An antibody Fv against a Gracilimonas response regulator

The target, a response regulator from Gracilimonas or possibly one domain of it, has this sequence: MMSSKPVILYIDDEHINLFLFGRLMDKYFEVLTASSGPEGLRKLDEHPEIKVVITDLRMPKMDGLEFVEKAKSKFNDRPYLILSGFEKSDEVKEAIDEGLVQEYIQKPYSSEVVANRILESIPS

The starting antibody Fv has these variable domains: VH: QVQLVQSGAEVKKPGASVKVSCKASGYTFTNYYITWVRQAPGQGLEWMGWIIPEYGITNYAQRLQGRVTMTTDTSTSTAYMELRSLRSDDTAVYYCARMPLRSRAPPEEREVPWGQGTLVTVSS VL: DIQMTQSPSSLSASVGDRVTITCRASQSIDSYLNWYQQKPGKAPKLLISADNNRASGVPSRFSGSGSGTDFTLTISSLQPDDFATYYCQQRYSLQGTFGQGTKLEIK

Co-folded model of the target and the binder:
Amino acid sequence: MMSSKPVILYIDDEHINLFLFGRLMDKYFEVLTASSGPEGLRKLDEHPEIKVVITDLRMPKMDGLEFVEKAKSKFNDRPYLILSGFEKSDEVKEAIDEGLVQEYIQKPYSSEVVANRILESIPS
Amino acid sequence: QVQLVQSGAEVKKPGASVKVSCKASGYTFTNYYITWVRQAPGQGLEWMGWIIPEYGITNYAQRLQGRVTMTTDTSTSTAYMELRSLRSDDTAVYYCARMPLRSRAPPEEREVPWGQGTLVTVSS
Amino acid sequence: DIQMTQSPSSLSASVGDRVTITCRASQSIDSYLNWYQQKPGKAPKLLISADNNRASGVPSRFSGSGSGTDFTLTISSLQPDDFATYYCQQRYSLQGTFGQGTKLEIK
Repeated sequence: MMSSKPVILYIDDEHINLFLFGRLMDKYFEVLTASSGPEGLRKLDEHPEIKVVITDLRMPKMDGLEFVEKAKSKFNDRPYLILSGFEKSDEVKEAIDEGLVQEYIQKPYSSEVVANRILESIPS
Repeated sequence: QVQLVQSGAEVKKPGASVKVSCKASGYTFTNYYITWVRQAPGQGLEWMGWIIPEYGITNYAQRLQGRVTMTTDTSTSTAYMELRSLRSDDTAVYYCARMPLRSRAPPEEREVPWGQGTLVTVSS
Repeated sequence: DIQMTQSPSSLSASVGDRVTITCRASQSIDSYLNWYQQKPGKAPKLLISADNNRASGVPSRFSGSGSGTDFTLTISSLQPDDFATYYCQQRYSLQGTFGQGTKLEIK
């Protein structure tokens, strides 16, 4: 681990999933959460120390891809990852190929695997 | 079909403890949590708390903090709810229910099966 | 905590009637609301899940509507099997609080 815990942002429209992610990742990161795409954008404005952004794919109104597109247009100096229980769609594959999304993490996985993937995404 | 089968009725004295079991079959623990709900005679439903079985992560109603413990045994697919320091107003039917972690899951994953209920009577 | 207030607390109706039951949240819960039916001596049964989705096997005469703070369960043509107590439950917050219930009785 680094000498201090990196700050990360997780976006998910389900508060139980925000709580769960925070509890599982707390020993690896300082976890900030948002319950919507717009709240996530506001958190990015407020917290320049965020090193990695992780979003759920399926969210109402602003889905994960739309969120990443908007967020990266303003905050392009950090990686954006998707965490999902669904298989990767063609749209998501294109987003990865174009460098919009750095990684798509599909369930099932352990919290240690997810944490390592997030750590590996932090630019040197 | 998912079935939740609860332990039988119990009669307790004030100050005692009760532990109600809820055995699940026909599903895995991923993507679900177990919620406990009680219903005093002639009264409505009262949320008590939940446990995410895969991780053992819990959340309890504030009124019950310090008196309730929810656990699971994944090897037997059984959830437990223990209520301590019983009072006469804890007399109720206690239910377990399986809740999807995601409200917007596919239709087949949105089912909310309930246990049959366990009557706990607290009297001197 | 988010308080859920149902109205009416009870009502009497006849077979064939259109019945509406309301549920109001003390703050916005988006559309994270479940409706349940409970008959005496039985566990609750899910009728409507989030986004007003009717649960599998629930007759089409049951429908949910609303979002934010104000929600309605409608039974378009009451049948004998529909006399029961109905509960709403919010799933927006970490507490899954219920409304106090609405008892639907035969007139």

The site spans a helical stretch of the target, including His15, Ile16, Phe19, Leu20 and Leu24, and neighboring loops around Asp13, Pro60, Phe86 and Pro108. Residues are numbered sequentially along each chain, not by an antibody convention. All structures and effects described here are computed for the interface, and none is measured. The starting design is the first lead, and each mutant is made from and compared with the current lead.

The first mutant has phenylalanine in place of heavy-chain Glu54 (CDR-H2), with serine for Arg102 and arginine for Glu109 (both CDR-H3). It is more likely to bind, by the model, and becomes the current lead. Glu54 had no stable partner, whereas the phenylalanine rests on target Pro108. Heavy-chain Thr30 also reaches that proline, and Tyr55 gains a hydrogen bond to the backbone of target Tyr109. Ser102 gives up salt bridges to target Asp12 and Asp56 but escapes the like charge of Lys107, while Arg109 grazes target Gly85 and Phe86. New packing and relieved repulsion may both help.

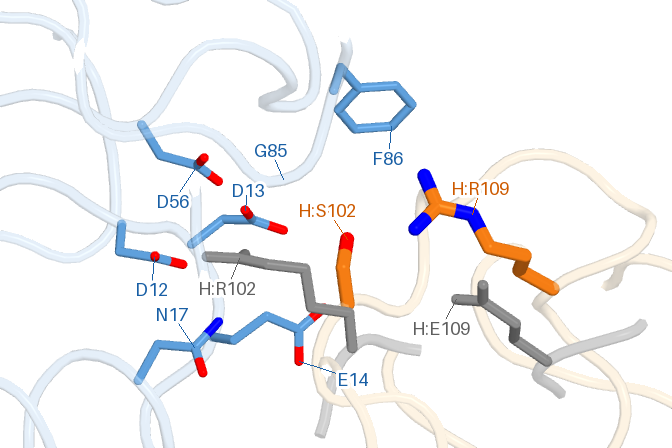
Heavy-chain Arg102 to serine and Glu109 to arginine near target Asp12, Asp56, Gly85 and Phe86, with old side chains gray, new ones orange and the target blue. In every panel, a dashed line is a polar contact in that particular model; the text follows the consensus of the predictions, so the two can differ.

Glutamine in place of heavy-chain Phe54 comes next, with valine for heavy-chain Leu101 (CDR-H3) and leucine for light-chain Tyr92 (CDR-L3). Predicted affinity decreases sharply, and the lead stands. Gln54 trades packing on target Pro108 for a hydrogen bond to the Tyr109 backbone. The shorter Val101 loses both its packing on target Ile16 and its backbone bond to Asn17. Leu92 still meets target His15, but light-chain Arg91 loses a salt bridge to target Glu14. The cost cannot be assigned to one mutation.

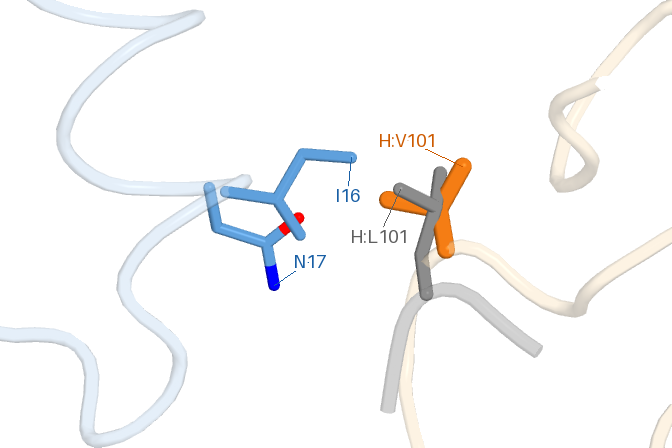
Heavy-chain Leu101 to valine, beside target Ile16 and Asn17.

Glycine in place of heavy-chain Ala105 (CDR-H3), with serine for light-chain Tyr32 (CDR-L1), is favored by the calculation, and both are carried forward. Tyr32 hydrogen-bonded to target Asp13, and the serine makes no lasting contact. Gly105 only brushes the target, yet heavy-chain Ser102 and Arg109 now lie against target Phe86. The smaller residues may let CDR-H3 settle onto that ring, repaying the lost bonds.

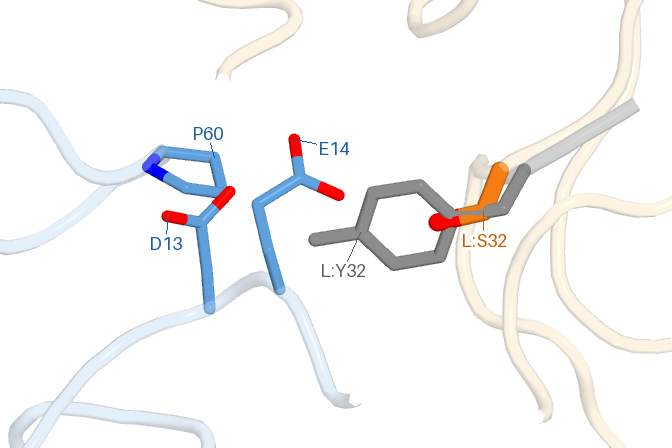
Light-chain Tyr32 to serine, near target Asp13, Glu14 and Pro60.

Glutamate in place of light-chain Asp51 (CDR-L2), with phenylalanine for light-chain Leu94 (CDR-L3), is predicted to be very damaging and is dropped. Neither acid at 51 engages the target. Leu94 touched both Ile16 and Phe19 of the target, while the phenylalanine keeps only Phe19, so the rigid ring may fit this spot poorly.

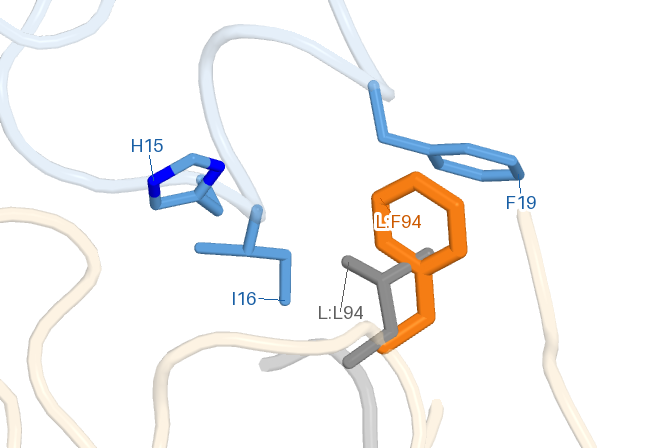
Light-chain Leu94 to phenylalanine, beside target His15, Ile16 and Phe19.

With glutamine in place of heavy-chain Phe54 as the sole mutation, predicted affinity decreases, and the phenylalanine stays. The glutamine merely skims target Pro108 and Tyr109. An aromatic face suits the nonpolar ring of proline, and a flexible amide appears to be a poor substitute.

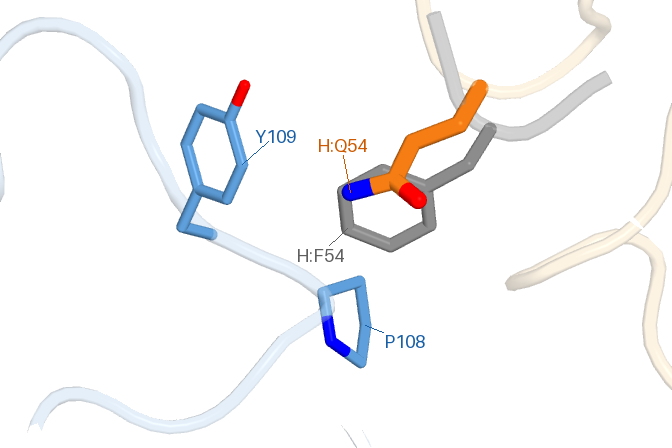
Heavy-chain Phe54 to glutamine, beside target Pro108 and Tyr109.

Isoleucine in place of heavy-chain Tyr55 (CDR-H2) is paired with asparagine for heavy-chain Ser103 (CDR-H3). The mutant is much less likely to bind, by the model, and is set aside. Tyr55 covered target Leu20 and Leu24 while bonding to the Tyr109 backbone; isoleucine retains only Leu24. Asn103 keeps the backbone bond to target Glu14 but lacks the one made by the serine hydroxyl. Packing on target Pro108 by heavy-chain Phe54 also disappears, as does packing on Phe86 by Ser102 and Arg109.

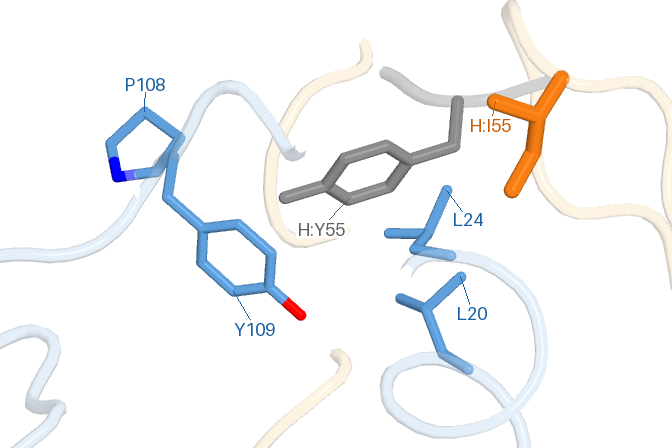
Heavy-chain Tyr55 to isoleucine, among target Leu20, Leu24, Pro108 and Tyr109.

Leucine in place of heavy-chain Ser103, alone, is disfavored by the calculation and is not kept. Both the backbone and side-chain bonds to target Glu14 vanish, and heavy-chain Leu101 slips off target Ile16. A small hydroxyl seems better suited to this carboxylate than a bulky hydrocarbon.

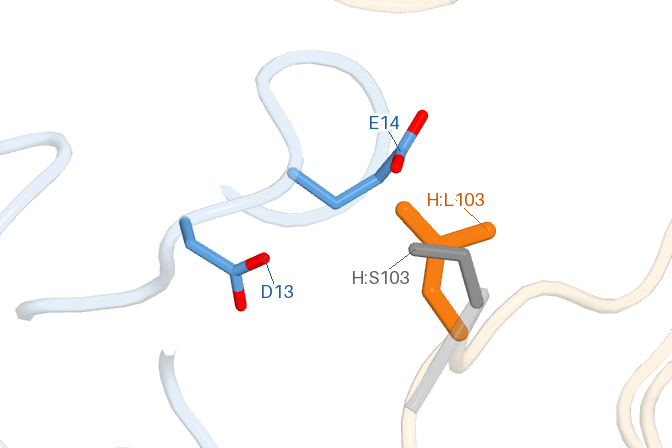
Heavy-chain Ser103 to leucine, near target Asp13 and Glu14.

Methionine in place of heavy-chain Tyr33 (CDR-H1) lowers predicted affinity greatly, so the lead is unchanged. The methionine still contacts target Ile16, but heavy-chain Ile52 and Leu101 no longer do, and Thr30 leaves target Pro108. The tyrosine ring probably organizes its neighbors in a way that a flexible chain cannot.

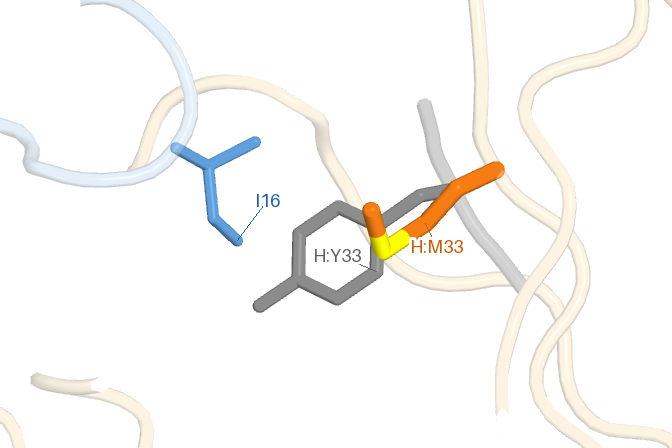
Heavy-chain Tyr33 to methionine, against target Ile16.

Alanine in place of heavy-chain Ile52 (CDR-H2), with valine for Tyr55 and lysine for Ser103 in the same chain, is strongly disfavored by the calculation and is discarded. Ala52 keeps target Leu20 but loses Ile16. Val55, like the earlier isoleucine, reaches only target Leu24, and heavy-chain Phe54 again leaves Pro108. Lys103 exchanges the hydroxyl bond to target Glu14 for a salt bridge to Asp13, which apparently cannot offset the losses.

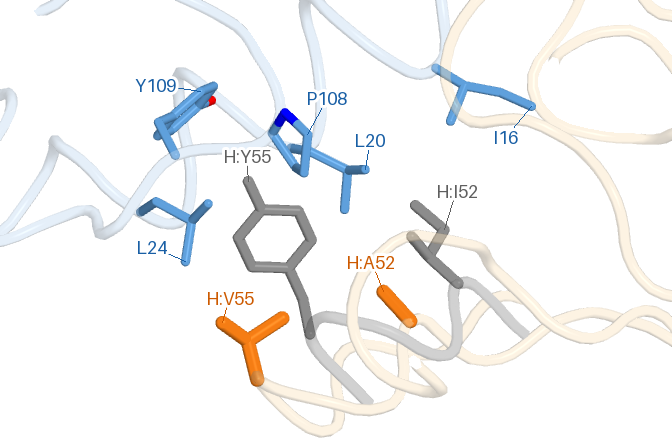
Heavy-chain Tyr55 to valine and Ile52 to alanine, near target Ile16, Leu20, Leu24 and Pro108.

Leucine in place of heavy-chain Arg104 (CDR-H3) is combined with phenylalanine for heavy-chain Gly105 and leucine for light-chain Tyr92. The mutant is less likely to bind, by the model, and the lead remains. Leu104 lies along target Arg58, Met59 and Pro60 but forfeits the arginine's salt bridge to Asp13 and backbone bond to Arg58. Phe105 takes over target Phe86 from heavy-chain Ser102 and Arg109, and Leu92 stays on target His15. The lost charge pair is one plausible cause.

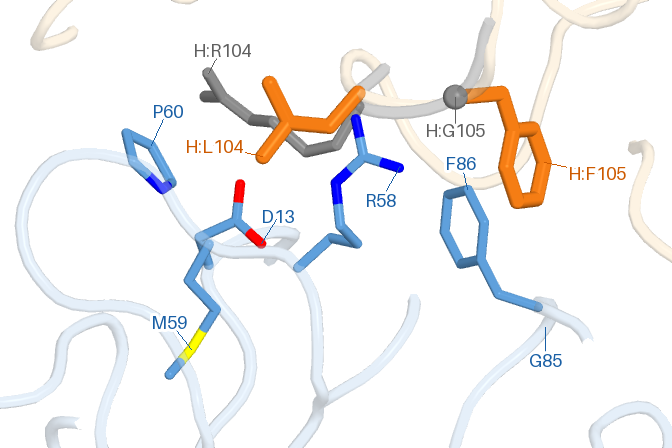
Heavy-chain Arg104 to leucine and Gly105 to phenylalanine, near target Asp13, Arg58, Pro60 and Phe86.

Tryptophan in place of heavy-chain Ile57 (CDR-H2), with threonine for light-chain Tyr92, is predicted to be highly damaging and is not adopted. The tryptophan spreads over target Phe19, Leu20, Arg23 and Leu24, which the isoleucine only grazed. However, heavy-chain Ile52, Phe54 and Tyr55 each lose a contact, suggesting that its bulk displaces the loop. Thr92 also gives up packing on target His15, though its backbone bonds there.

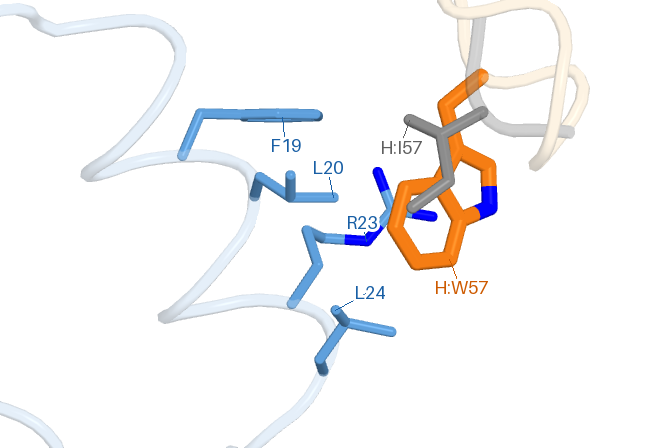
Heavy-chain Ile57 to tryptophan, over target Phe19, Leu20, Arg23 and Leu24.

For tyrosine in place of heavy-chain Arg104, with threonine for light-chain Leu94, predicted affinity decreases, and neither is retained. Thr94 preserves the contacts with target Ile16 and Phe19. Tyr104 behaves like the earlier leucine, covering target Arg58 through Pro60 without pairing with Asp13. Both results hint that positive charge matters here, although neither isolates it.

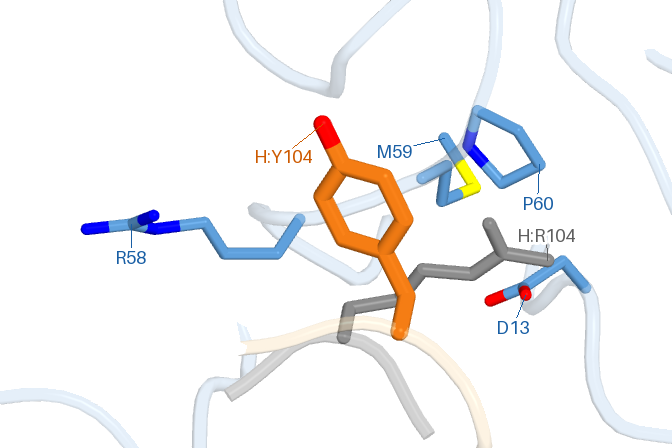
Heavy-chain Arg104 to tyrosine, near target Asp13, Arg58, Met59 and Pro60.

Aspartate in place of light-chain Ser31 (CDR-L1) is predicted to be advantageous, and this mutant becomes the current lead. The serine had no settled contact, and the aspartate just brushes target Pro60, while heavy-chain Ile57 comes to rest on target Leu24. These small shifts do not clearly explain the gain.

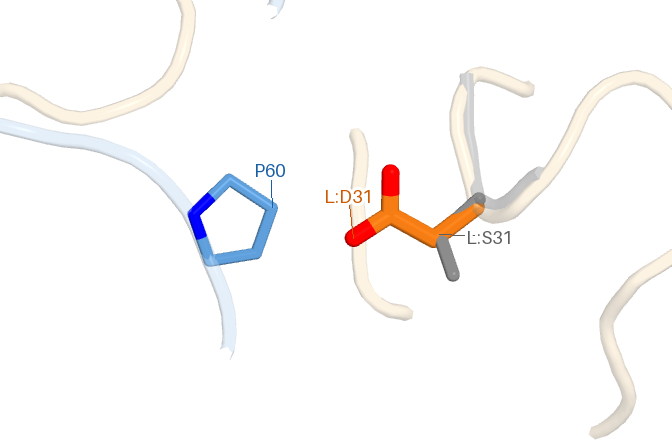
Light-chain Ser31 to aspartate, near target Pro60.

Lysine in place of heavy-chain Tyr33, with tyrosine for heavy-chain Leu101 and methionine for light-chain Leu94, is far less likely to bind, by the model, and the lead holds. No reliable arrangement of the complex emerges, so the new contacts are unknown. The original residues all met target Ile16, and disturbing that nonpolar cluster, particularly with a charge, may be responsible.

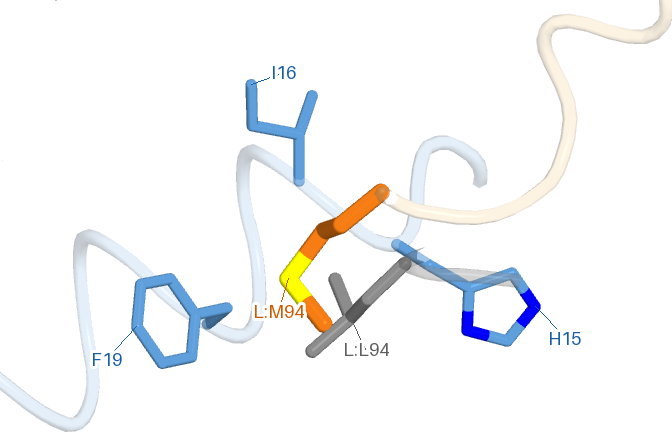
Light-chain Leu94 to methionine, with target His15, Ile16 and Phe19.

Phenylalanine in place of light-chain Tyr92 is predicted to be tolerated, with essentially no change, and the lead keeps its tyrosine. The ring still sits on target His15, although the backbone bond to it is lost. The hydroxyl appears dispensable.

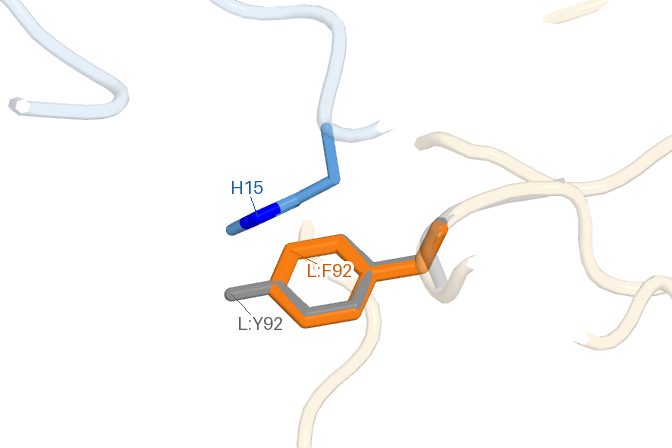
Light-chain Tyr92 to phenylalanine, against target His15.

The best design overall carries heavy-chain Phe54, Ser102, Gly105 and Arg109 with light-chain Asp31 and Ser32. Its interface is modelled with confidence, and it is far more likely to bind than the starting design, by the model.

Its sequences are: VH: QVQLVQSGAEVKKPGASVKVSCKASGYTFTNYYITWVRQAPGQGLEWMGWIIPFYGITNYAQRLQGRVTMTTDTSTSTAYMELRSLRSDDTAVYYCARMPLSSRGPPERREVPWGQGTLVTVSS VL: DIQMTQSPSSLSASVGDRVTITCRASQSIDDSLNWYQQKPGKAPKLLISADNNRASGVPSRFSGSGSGTDFTLTISSLQPDDFATYYCQQRYSLQGTFGQGTKLEIK

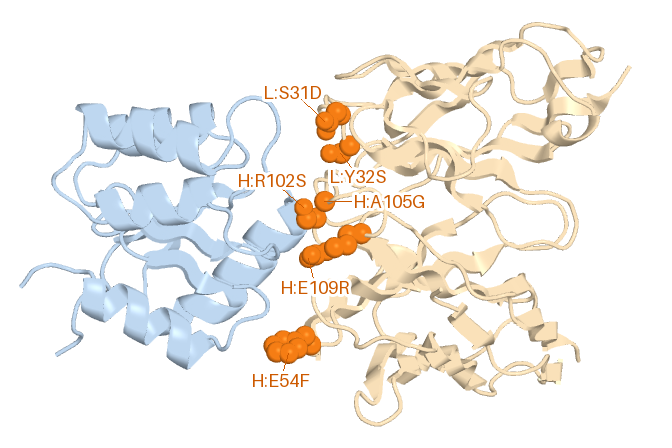
The whole final complex, with the target pale blue, the binder pale orange and side chains that differ from the start as orange spheres.

The predictions favor a close nonpolar fit around target Ile16, Phe19 and Leu20, supplied by heavy-chain Tyr33, Trp50, Ile52 and Leu101 and light-chain Leu94. They favor aromatic rings at heavy-chain 54, for target Pro108, and 55, where tyrosine spans the helix and the Tyr109 backbone. Light-chain 92 accepts either tyrosine or phenylalanine against target His15. The target's acidic Asp13 and Glu14 suit arginine at heavy-chain 104, a small hydroxyl at heavy-chain 103 and arginine at light-chain 91. Small residues at heavy-chain 102 and 105 and light-chain 32, with heavy-chain Arg109, accompany packing on target Phe86, and aspartate is preferred to serine at light-chain 31. The calculations argue against replacing the rings at heavy-chain 33, 54 and 55 with nonaromatic side chains and, less certainly, against removing the charge at heavy-chain 104 or adding bulk at heavy-chain 57 or light-chain 94.